Substitutions at the interface of a minibinder designed against citrate lyase acyl carrier protein

The target was the citrate lyase acyl carrier protein of an Acholeplasmataceae bacterium.

Target sequence, possibly a single domain of the protein: MKIGIAGSLESSDCLVRAEASDKLEIQIESTVFEFFGNQIRKVILSTLEELGIKAIKIHVNDKGALDYTIRSRLLAAARRMEAS

Starting sequence of the 93-residue minibinder: SKEEKEAIKRMEKMKPVLKELKKFSEKDIKEIHKKSKSKMSFKEFKKEMKKMMKAADMTPEEAAKVLDKVFKSPQLGKKMLAAALAILKAKNQ

Backbone model:
């Protein structure tokens, strides 16, 4: 079973869990979901596209992270998943 | 556009929250600045926070335009709002 985790639940961070899957599944929790949920989803999708990943299960718990932090955590989680 | 209409609809939901944020004292704003981990000076942070608070008195259409300008600078407003909501929740418990 391949799982990678990166980040934290600290303020201005996000916790990202990447799990190997045969489907694309994205679950988002955020302190500001009602206002930024669509933007968070777009950052996740664009990052996965840059990585060439079409099937993965992603869980993001966002505590106010900027886009570059979300990208960095997702990249790290995906690489840890592959290395596991 | 559909993106603009969605933003306006979300601002309608946000308006009651923004009205609560307007009640924050300078002490509260200092706490929010610390929690947000913003590298912005407190003076500049307070100025941006006040712009967000003023949106509470606007129509959803106007608020969406003003907040878009505040938020477009690499989502700085996101950090402010997340920290503000965390502190508001703590005060209401």
């Amino acid at each position: 079973m391949k799982i990678g985790i990166a980040g934290s639940l600290e303020s201005s961070d996000c916790l990202v869990r990447a799990e190997a899957s045969d489907k694309l599944e994205i679950q988002i929790e955020s302190t500001v979901f009602e206002f930024f949920g669509n933007q968070i989803r777009k950052v996740i999708l664009s990052t996965l596209e840059e990585l060439g990943i079409k099937a993965i299960k992603i869980h993001v718990n966002d505590k106010g992270a900027l886009d570059y932090t979300i990208r960095s955590r997702l990249l790290a989680a995906a690489r840890r998943m592959e290395a596991s | 556009s559909k993106e603009e209409k969605e933003a306006i609809k979300r601002m309608e939901k946000m308006k009651p929250v923004l009205k609560e944020l307007k009640k924050f004292s300078e002490k509260d704003i200092k706490e929010i600045h610390k929690k947000s981990k913003s590298k912005m000076s407190f003076k500049e942070f307070k100025k941006e926070m006040k712009k967000m608070m003023k949106a509470a008195d606007m129509t959803p259409e106007e608020a969406a335009k003003v907040l878009d300008k505040v938020f477009k600078s690499p989502q700085l407003g996101k950090k402010m709002l997340a920290a503000a909501l965390a502190i508001l929740k703590a005060k209401n418990q």

All structures and outcomes described here were computed from models of the binding interface, and none was measured.

The first variant, K37G, underperformed the starting design in silico. Lys37 lay in a binder loop, where it only grazed Glu10, Ser11 and Ser12 of the target, and with glycine there the complex could not be modelled reliably. Such faint contacts hardly explained the loss, although a more flexible loop may have unsettled the neighbouring binder residues Lys35 and Ser36, whose backbones hydrogen-bonded to the two target serines. The starting sequence remained the working design.

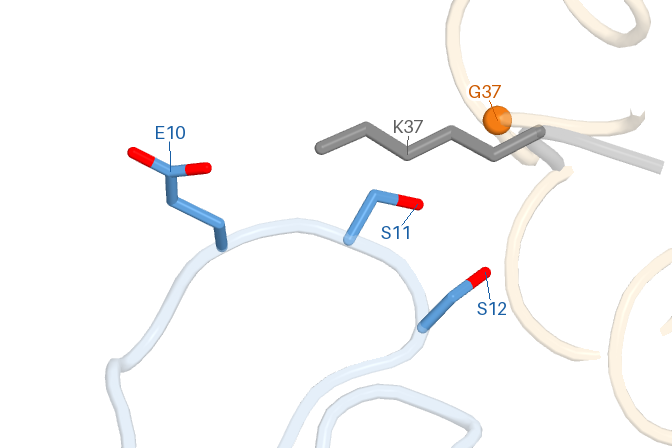
K37G beside target Glu10, Ser11 and Ser12, with the old side chain in gray, the new residue in orange and the target residues in blue. Each close-up shows one of several predicted models, with close polar atoms joined by dashes; a bond that most other predictions lack is treated as absent in the text.

Combining E6K, S36T, K37D and L81M was predicted to destabilize the complex severely. In the working design, binder Glu6 in helix 1 hydrogen-bonded to target Asn38, and Leu81 in helix 5 rested against target Val32 and Phe35. The variant, which had no dependable placement on the target, reversed two charges and put a branched residue where the binder met target Ser12. No single substitution could be blamed.

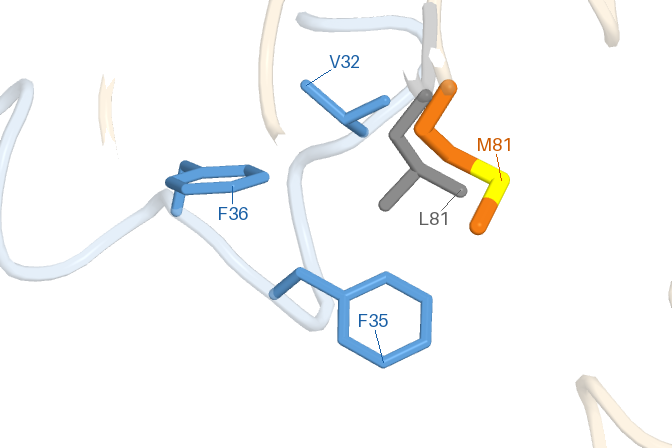
L81M shown with target Val32, Phe35 and Phe36.

A variant carrying R10D, M14Q, K78R and A82G underperformed by a wide margin in silico. Binder Arg10 and Met14 had both leaned on target Phe35, Lys78 had lain against target Val32 and Phe36, and Ala82 had met target Thr31. Aspartate and glutamine at positions 10 and 14 would plausibly cover an aromatic ring poorly, but the model was too uncertain to show this, and the four effects could not be separated.

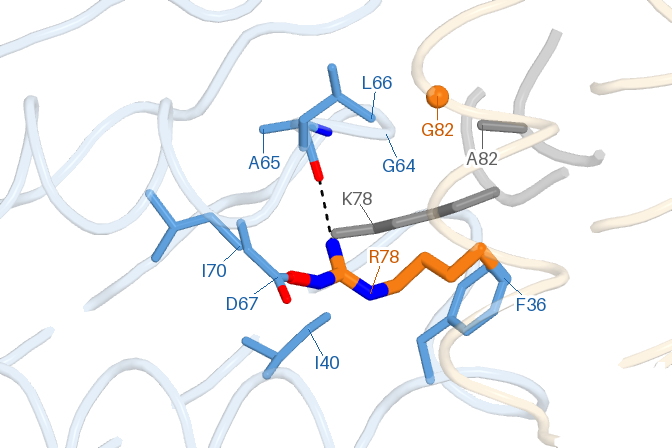
K78R and A82G with nearby target residues, including Phe36, Ala65, Leu66 and Asp67.

The pair M14A and K37R was expected to reduce affinity. Alanine removed most of the binder side chain that had touched target Phe35, while arginine preserved the positive charge near target Glu10. Lost hydrophobic contact was a reasonable explanation, though neither substitution was tested alone and no reliable bound structure emerged.

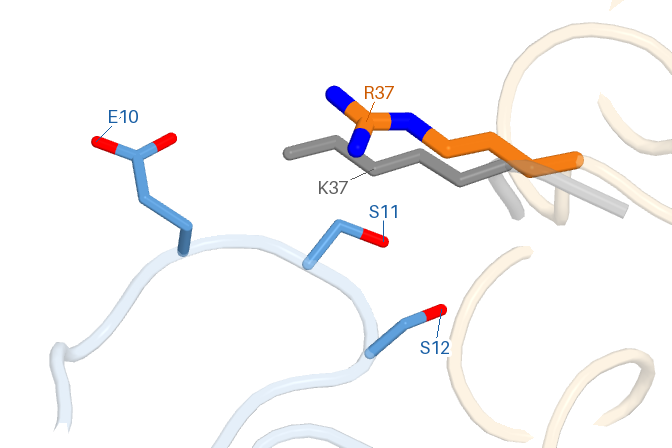
K37R next to target Glu10, Ser11 and Ser12.

With F71L and L85V, predicted affinity was essentially unchanged. Phe71, in a binder loop, had packed against target Phe36, which the leucine only brushed, and valine at position 85 maintained the contact with target Thr31. Both sites appeared to tolerate a smaller hydrophobic residue, but the pair was not carried forward.

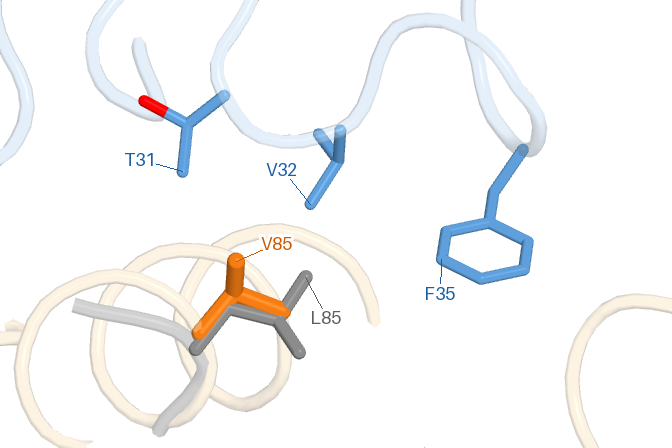
L85V alongside target Thr31, Val32 and Phe35.

The single substitution K78A was predicted to destabilize the complex greatly. From helix 5, binder Lys78 had packed against target Val32, Phe36, Gly64 and Ala65, formed a salt bridge with Asp62 and donated a hydrogen bond to the Ala65 backbone. Alanine offered neither the long aliphatic stem nor the charged tip, and the binder no longer took up a well-defined position. This identified position 78 as a likely anchor of the interface.

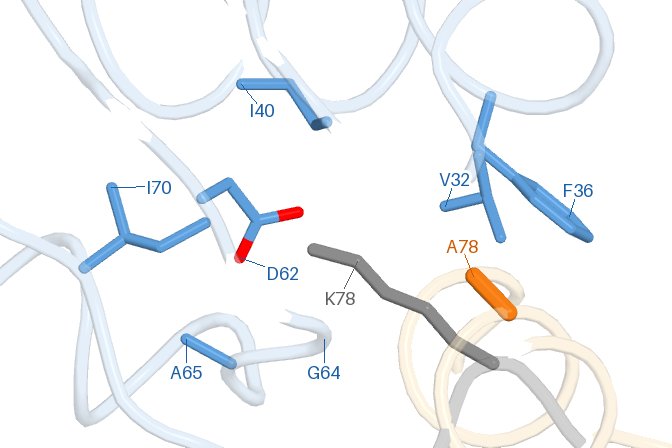
K78A among target residues including Val32, Phe36, Asp62, Gly64 and Ala65.

Together, R10F, M14L, Q75W and L81Y were expected to reduce affinity sharply. Binder positions 10, 14 and 81 had all contacted target Phe35, and Gln75 had hydrogen-bonded to both the side chain and the backbone of target Asp67. Three new aromatic side chains may have crowded the interface while sacrificing the glutamine's polar bonds, but there was no trustworthy model against which to check this.

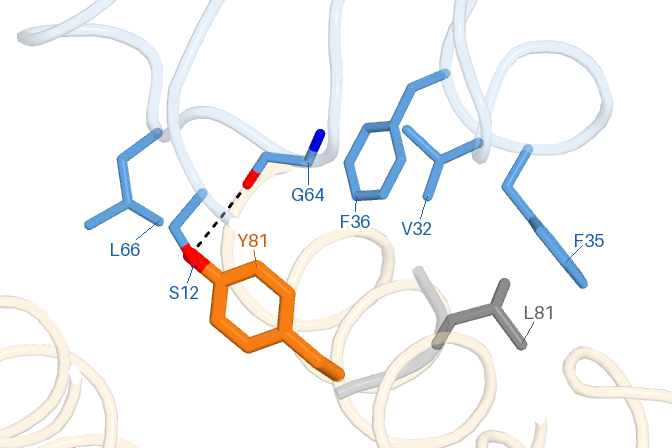
L81Y with surrounding target residues, including Val32, Phe35 and Phe36.

On its own, A82V was predicted to destabilize the complex strongly. Binder Ala82 pressed its methyl group against target Thr31 from helix 5, and the valine variant could not be placed with any certainty. Since valine adds only two methyl groups, the size of the loss suggested that the helix lay too close to the target here to admit a branched side chain. Valine's weaker preference for helices may have added to the cost.

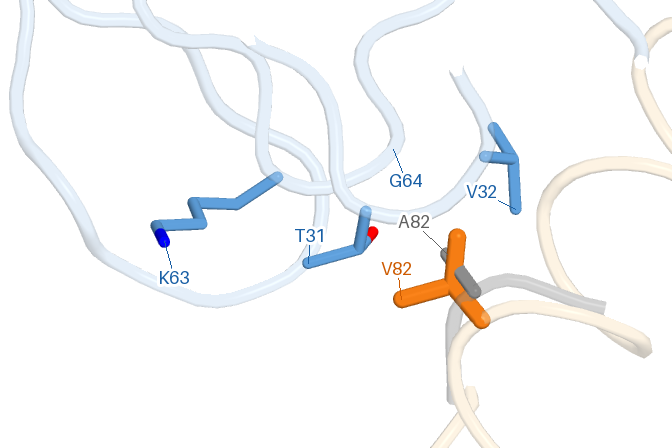
A82V shown with target Thr31, Val32, Lys63 and Gly64.

The variant with E6Q, F71A, K78Q and L81W also underperformed heavily in silico. It removed the binder ring that had touched target Phe36, neutralized the charge that had paired with target Asp62, and introduced a bulky indole near target Val32 and Phe35. Its binding mode was unresolved. The loss of binder Lys78 might have sufficed, given K78A, although the other substitutions could have contributed.

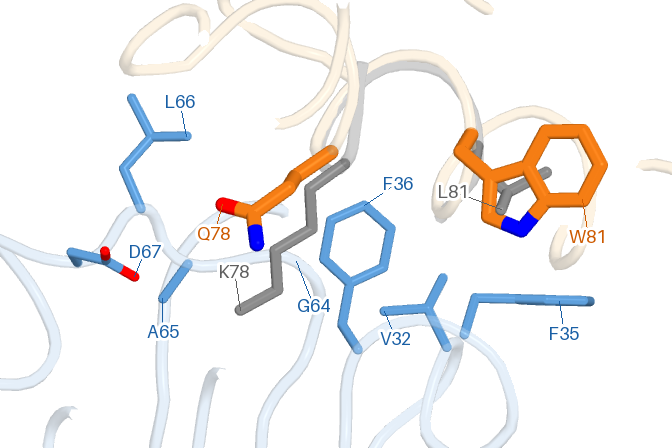
K78Q and L81W, with the variant laid onto the working design's pose, near target residues including Val32, Phe35, Phe36 and Ala65.

Introducing E6Y, R10Y, K37M and L81R was expected to reduce affinity substantially. The tyrosines replaced the binder's helix 1 partners for target Asn38 and Phe35, and methionine removed the loop charge near target Glu10. Arginine at position 81 brought a charge to where leucine had covered target Val32 and Phe35. Burying a charge against nonpolar residues is usually costly, but with four changes and no credible structure, this remained only one possible cause.

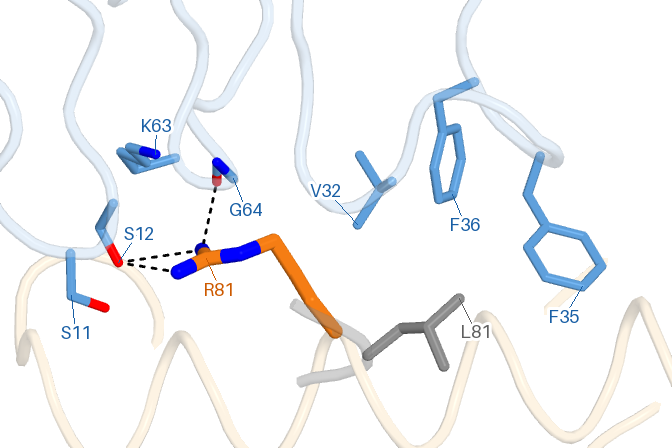
L81R amid target residues including Val32, Phe35, Phe36 and Lys63.

The next variant combined F71Y, L76I, K79T and A82D, and it markedly underperformed the working design in silico. Binder Leu76 had made no consistent contact, whereas Phe71 had met target Phe36 and Lys79 had lain along target Leu66. In light of A82V, a larger, charged aspartate facing target Thr31 was a natural suspect, although the poorly defined complex could not confirm it. The working design was still the starting sequence.

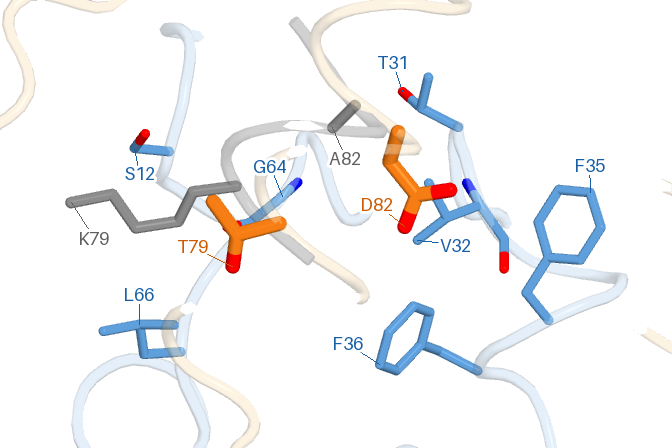
A82D and K79T, with the variant superimposed on the working design's pose, near target residues including Ser12, Thr31, Val32 and Leu66.

Made alone, K78R was predicted to stabilize the complex greatly. Like the lysine, binder Arg78 packed against target Val32 and Phe36 and hydrogen-bonded to the Ala65 backbone, but its salt bridge went to target Asp67 instead of Asp62, and the packing against Gly64 and Ala65 lapsed. Binder Lys79 also gained a contact with target Ser12. The longer reach and broad guanidinium group of arginine probably suited this site by engaging the backbone and the aspartate together while the stem covered nonpolar surface. K78R entered the working design. Its earlier appearance alongside R10D, M14Q and A82G showed how companion changes could conceal a favorable substitution.

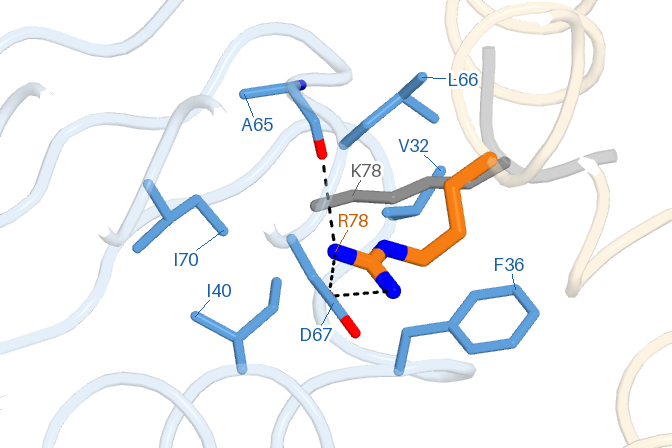
K78R with target residues including Val32, Phe36, Ile40, Ala65 and Asp67.

The adjacent substitutions L76E and G77Q, both in helix 5, were expected to enhance affinity further. Binder Leu76 had only skimmed target Leu66, but glutamate settled against it, presumably through its methylene groups. Gln77 made slight contact with target Phe36, where glycine had no regular partner. Elsewhere, binder Lys37 gained a hydrogen bond to the backbone of target Ser11, and binder Gln75 came to rest on target Leu66. Replacing a glycine may also have steadied the helix, though the credit could not be divided between the two changes. Both were kept in the working design.

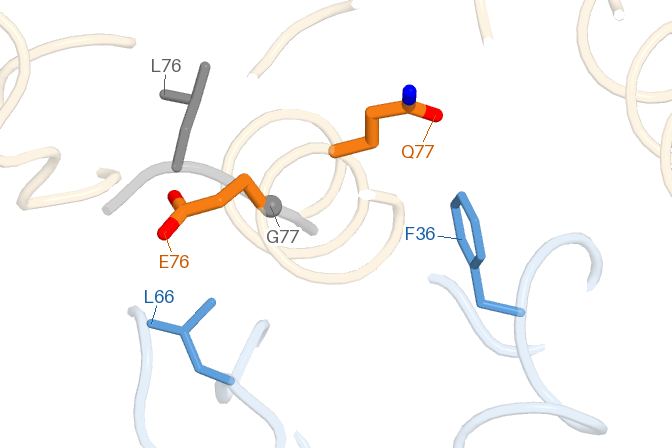
L76E and G77Q beside target Phe36 and Leu66.

A variant bearing E6V, K79R, A82G and L85F underperformed severely in silico. Binder Val6 could not replace the hydrogen bond to target Asn38, and Gly82 retained only glancing contacts around target Thr31, while Arg79 preserved the packing against target Ser12 and Leu66. Binder Phe85 spread across target Thr31, Val32 and Phe35, but binder Leu81 lost its hold on the latter two, and the bond from Lys37 to target Ser11 disappeared. The new ring may have displaced its neighbour, so that broader contact at one position came at the expense of another. The variant was set aside.

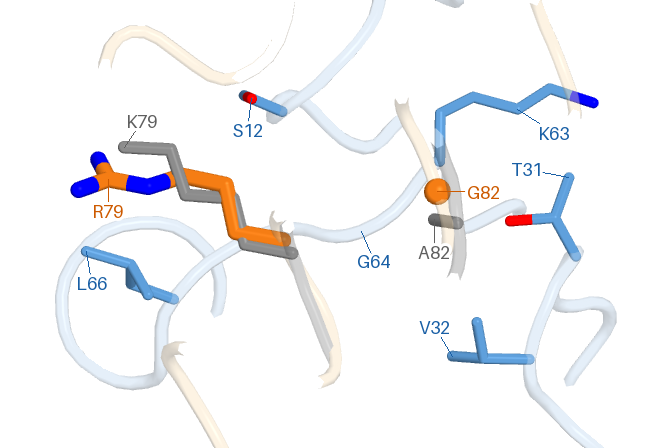
K79R and A82G with target residues including Ser12, Thr31, Val32 and Leu66.

K15L was predicted neither to stabilize nor to destabilize the complex appreciably. Position 15 lay in binder helix 1, and neither lysine nor leucine made lasting contact with the target from there, which fitted the neutral outcome. The working design kept its lysine.

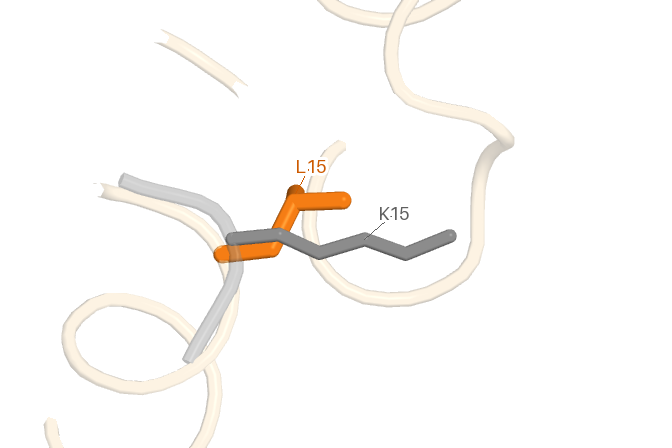
K15L, with no target residue close enough to be drawn.

The combination of E4I, K13R, P74E and L81M outperformed the working design in silico. Binder Lys13 had rested on target Phe35, and arginine kept that contact while packing against target Glu34 and hydrogen-bonding to its backbone. Where binder Pro74 had scarcely reached target Phe36 and Gln39, glutamate lay against both and hydrogen-bonded to Gln39. Binder Met81 contacted target Phe36 instead of Val32 and Phe35, and binder Leu85 picked up a contact with Phe35. Position 4 stayed clear of the target. The new hydrogen bonds were plausible sources of the gain, but no substitution was isolated, and L81M had also appeared in an unfavorable combination. All four were carried forward.

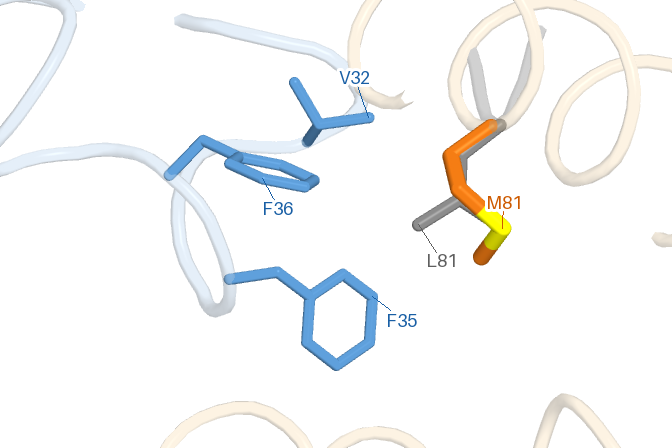
L81M near target Val32, Phe35 and Phe36.

Q75H was expected to reduce affinity drastically. Binder Gln75 had packed against target Leu66 and Asp67 and hydrogen-bonded to the Asp67 backbone, and with histidine the bound arrangement became uncertain. Histidine can form hydrogen bonds too, but its rigid ring probably could not put a polar atom where the flexible glutamine had placed its amide. Gln75 was retained.

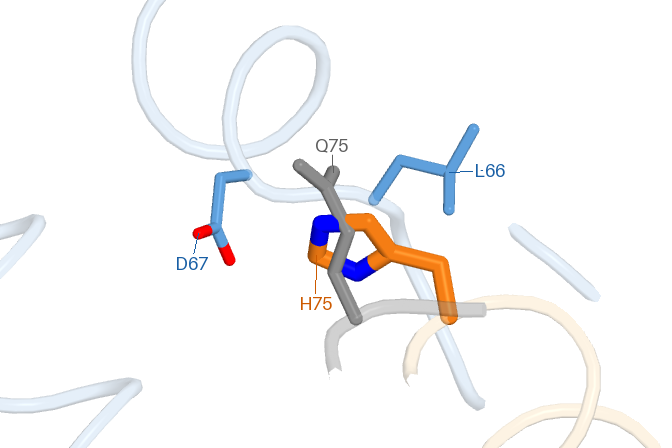
Q75H next to target Leu66 and Asp67.

With A86S, the binder performed about as well as the working design in silico. Alanine and serine at this helix 5 position both made only marginal contact with target Thr31, so the added hydroxyl apparently found nothing to gain or disturb. The substitution was not adopted.

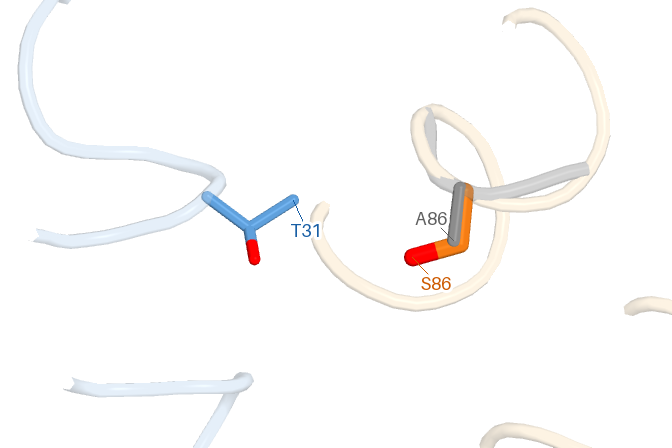
A86S beside target Thr31.

The best design overall carried E4I, K13R, P74E, L76E, G77Q, K78R and L81M. It far outperformed the starting design in silico, and its interface was modelled with confidence.

Final sequence: SKEIKEAIKRMERMKPVLKELKKFSEKDIKEIHKKSKSKMSFKEFKKEMKKMMKAADMTPEEAAKVLDKVFKSEQEQRKMMAAALAILKAKNQ

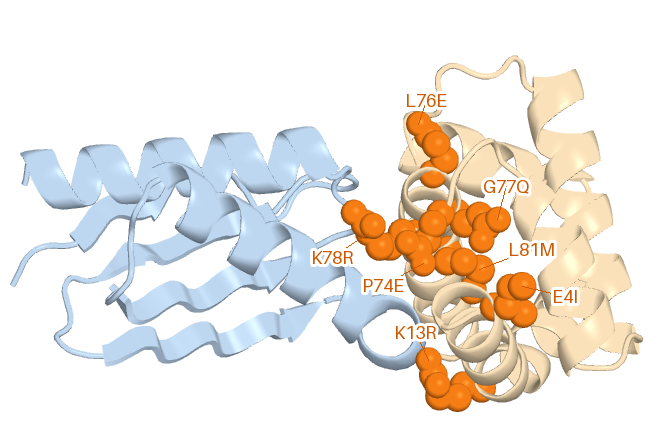
The whole final complex, with the target in pale blue, the binder in pale orange and the side chains that differ from the start as orange spheres.

Taken together, the predictions favored a binder that covered the target's hydrophobic patch of Val32, Phe35 and Phe36 and made polar bonds around its rim. The clearest preferences lay in binder helix 5. Position 78 was best served by arginine, which in the final model lay against target Val32, Phe36 and Ile40 and bonded to the Ala65 backbone and Asp67. Glutamine was favored at binder position 75, facing the target Asp67 backbone, and a small alanine at position 82, facing target Thr31. Lysine was preferred to glycine at position 37, where the binder held target Ser11 and Ser12 largely through backbone hydrogen bonds.

Other preferences rested on combined substitutions and were less certain. The favored design laid long side chains from binder Arg10, Arg13 and Met14 over target Phe35, used medium-sized hydrophobic residues at positions 81 and 85, and placed Glu74 against target Gln39 and Glu76 against target Leu66, with glutamine replacing the helical glycine at 77. The predictions argued most directly against truncating binder position 78, adding a branched side chain at 82, or putting histidine at 75. Variants with a large aromatic or charged residue at 81, or with glycine or aspartate at 82, also fared poorly, though always in company with other changes.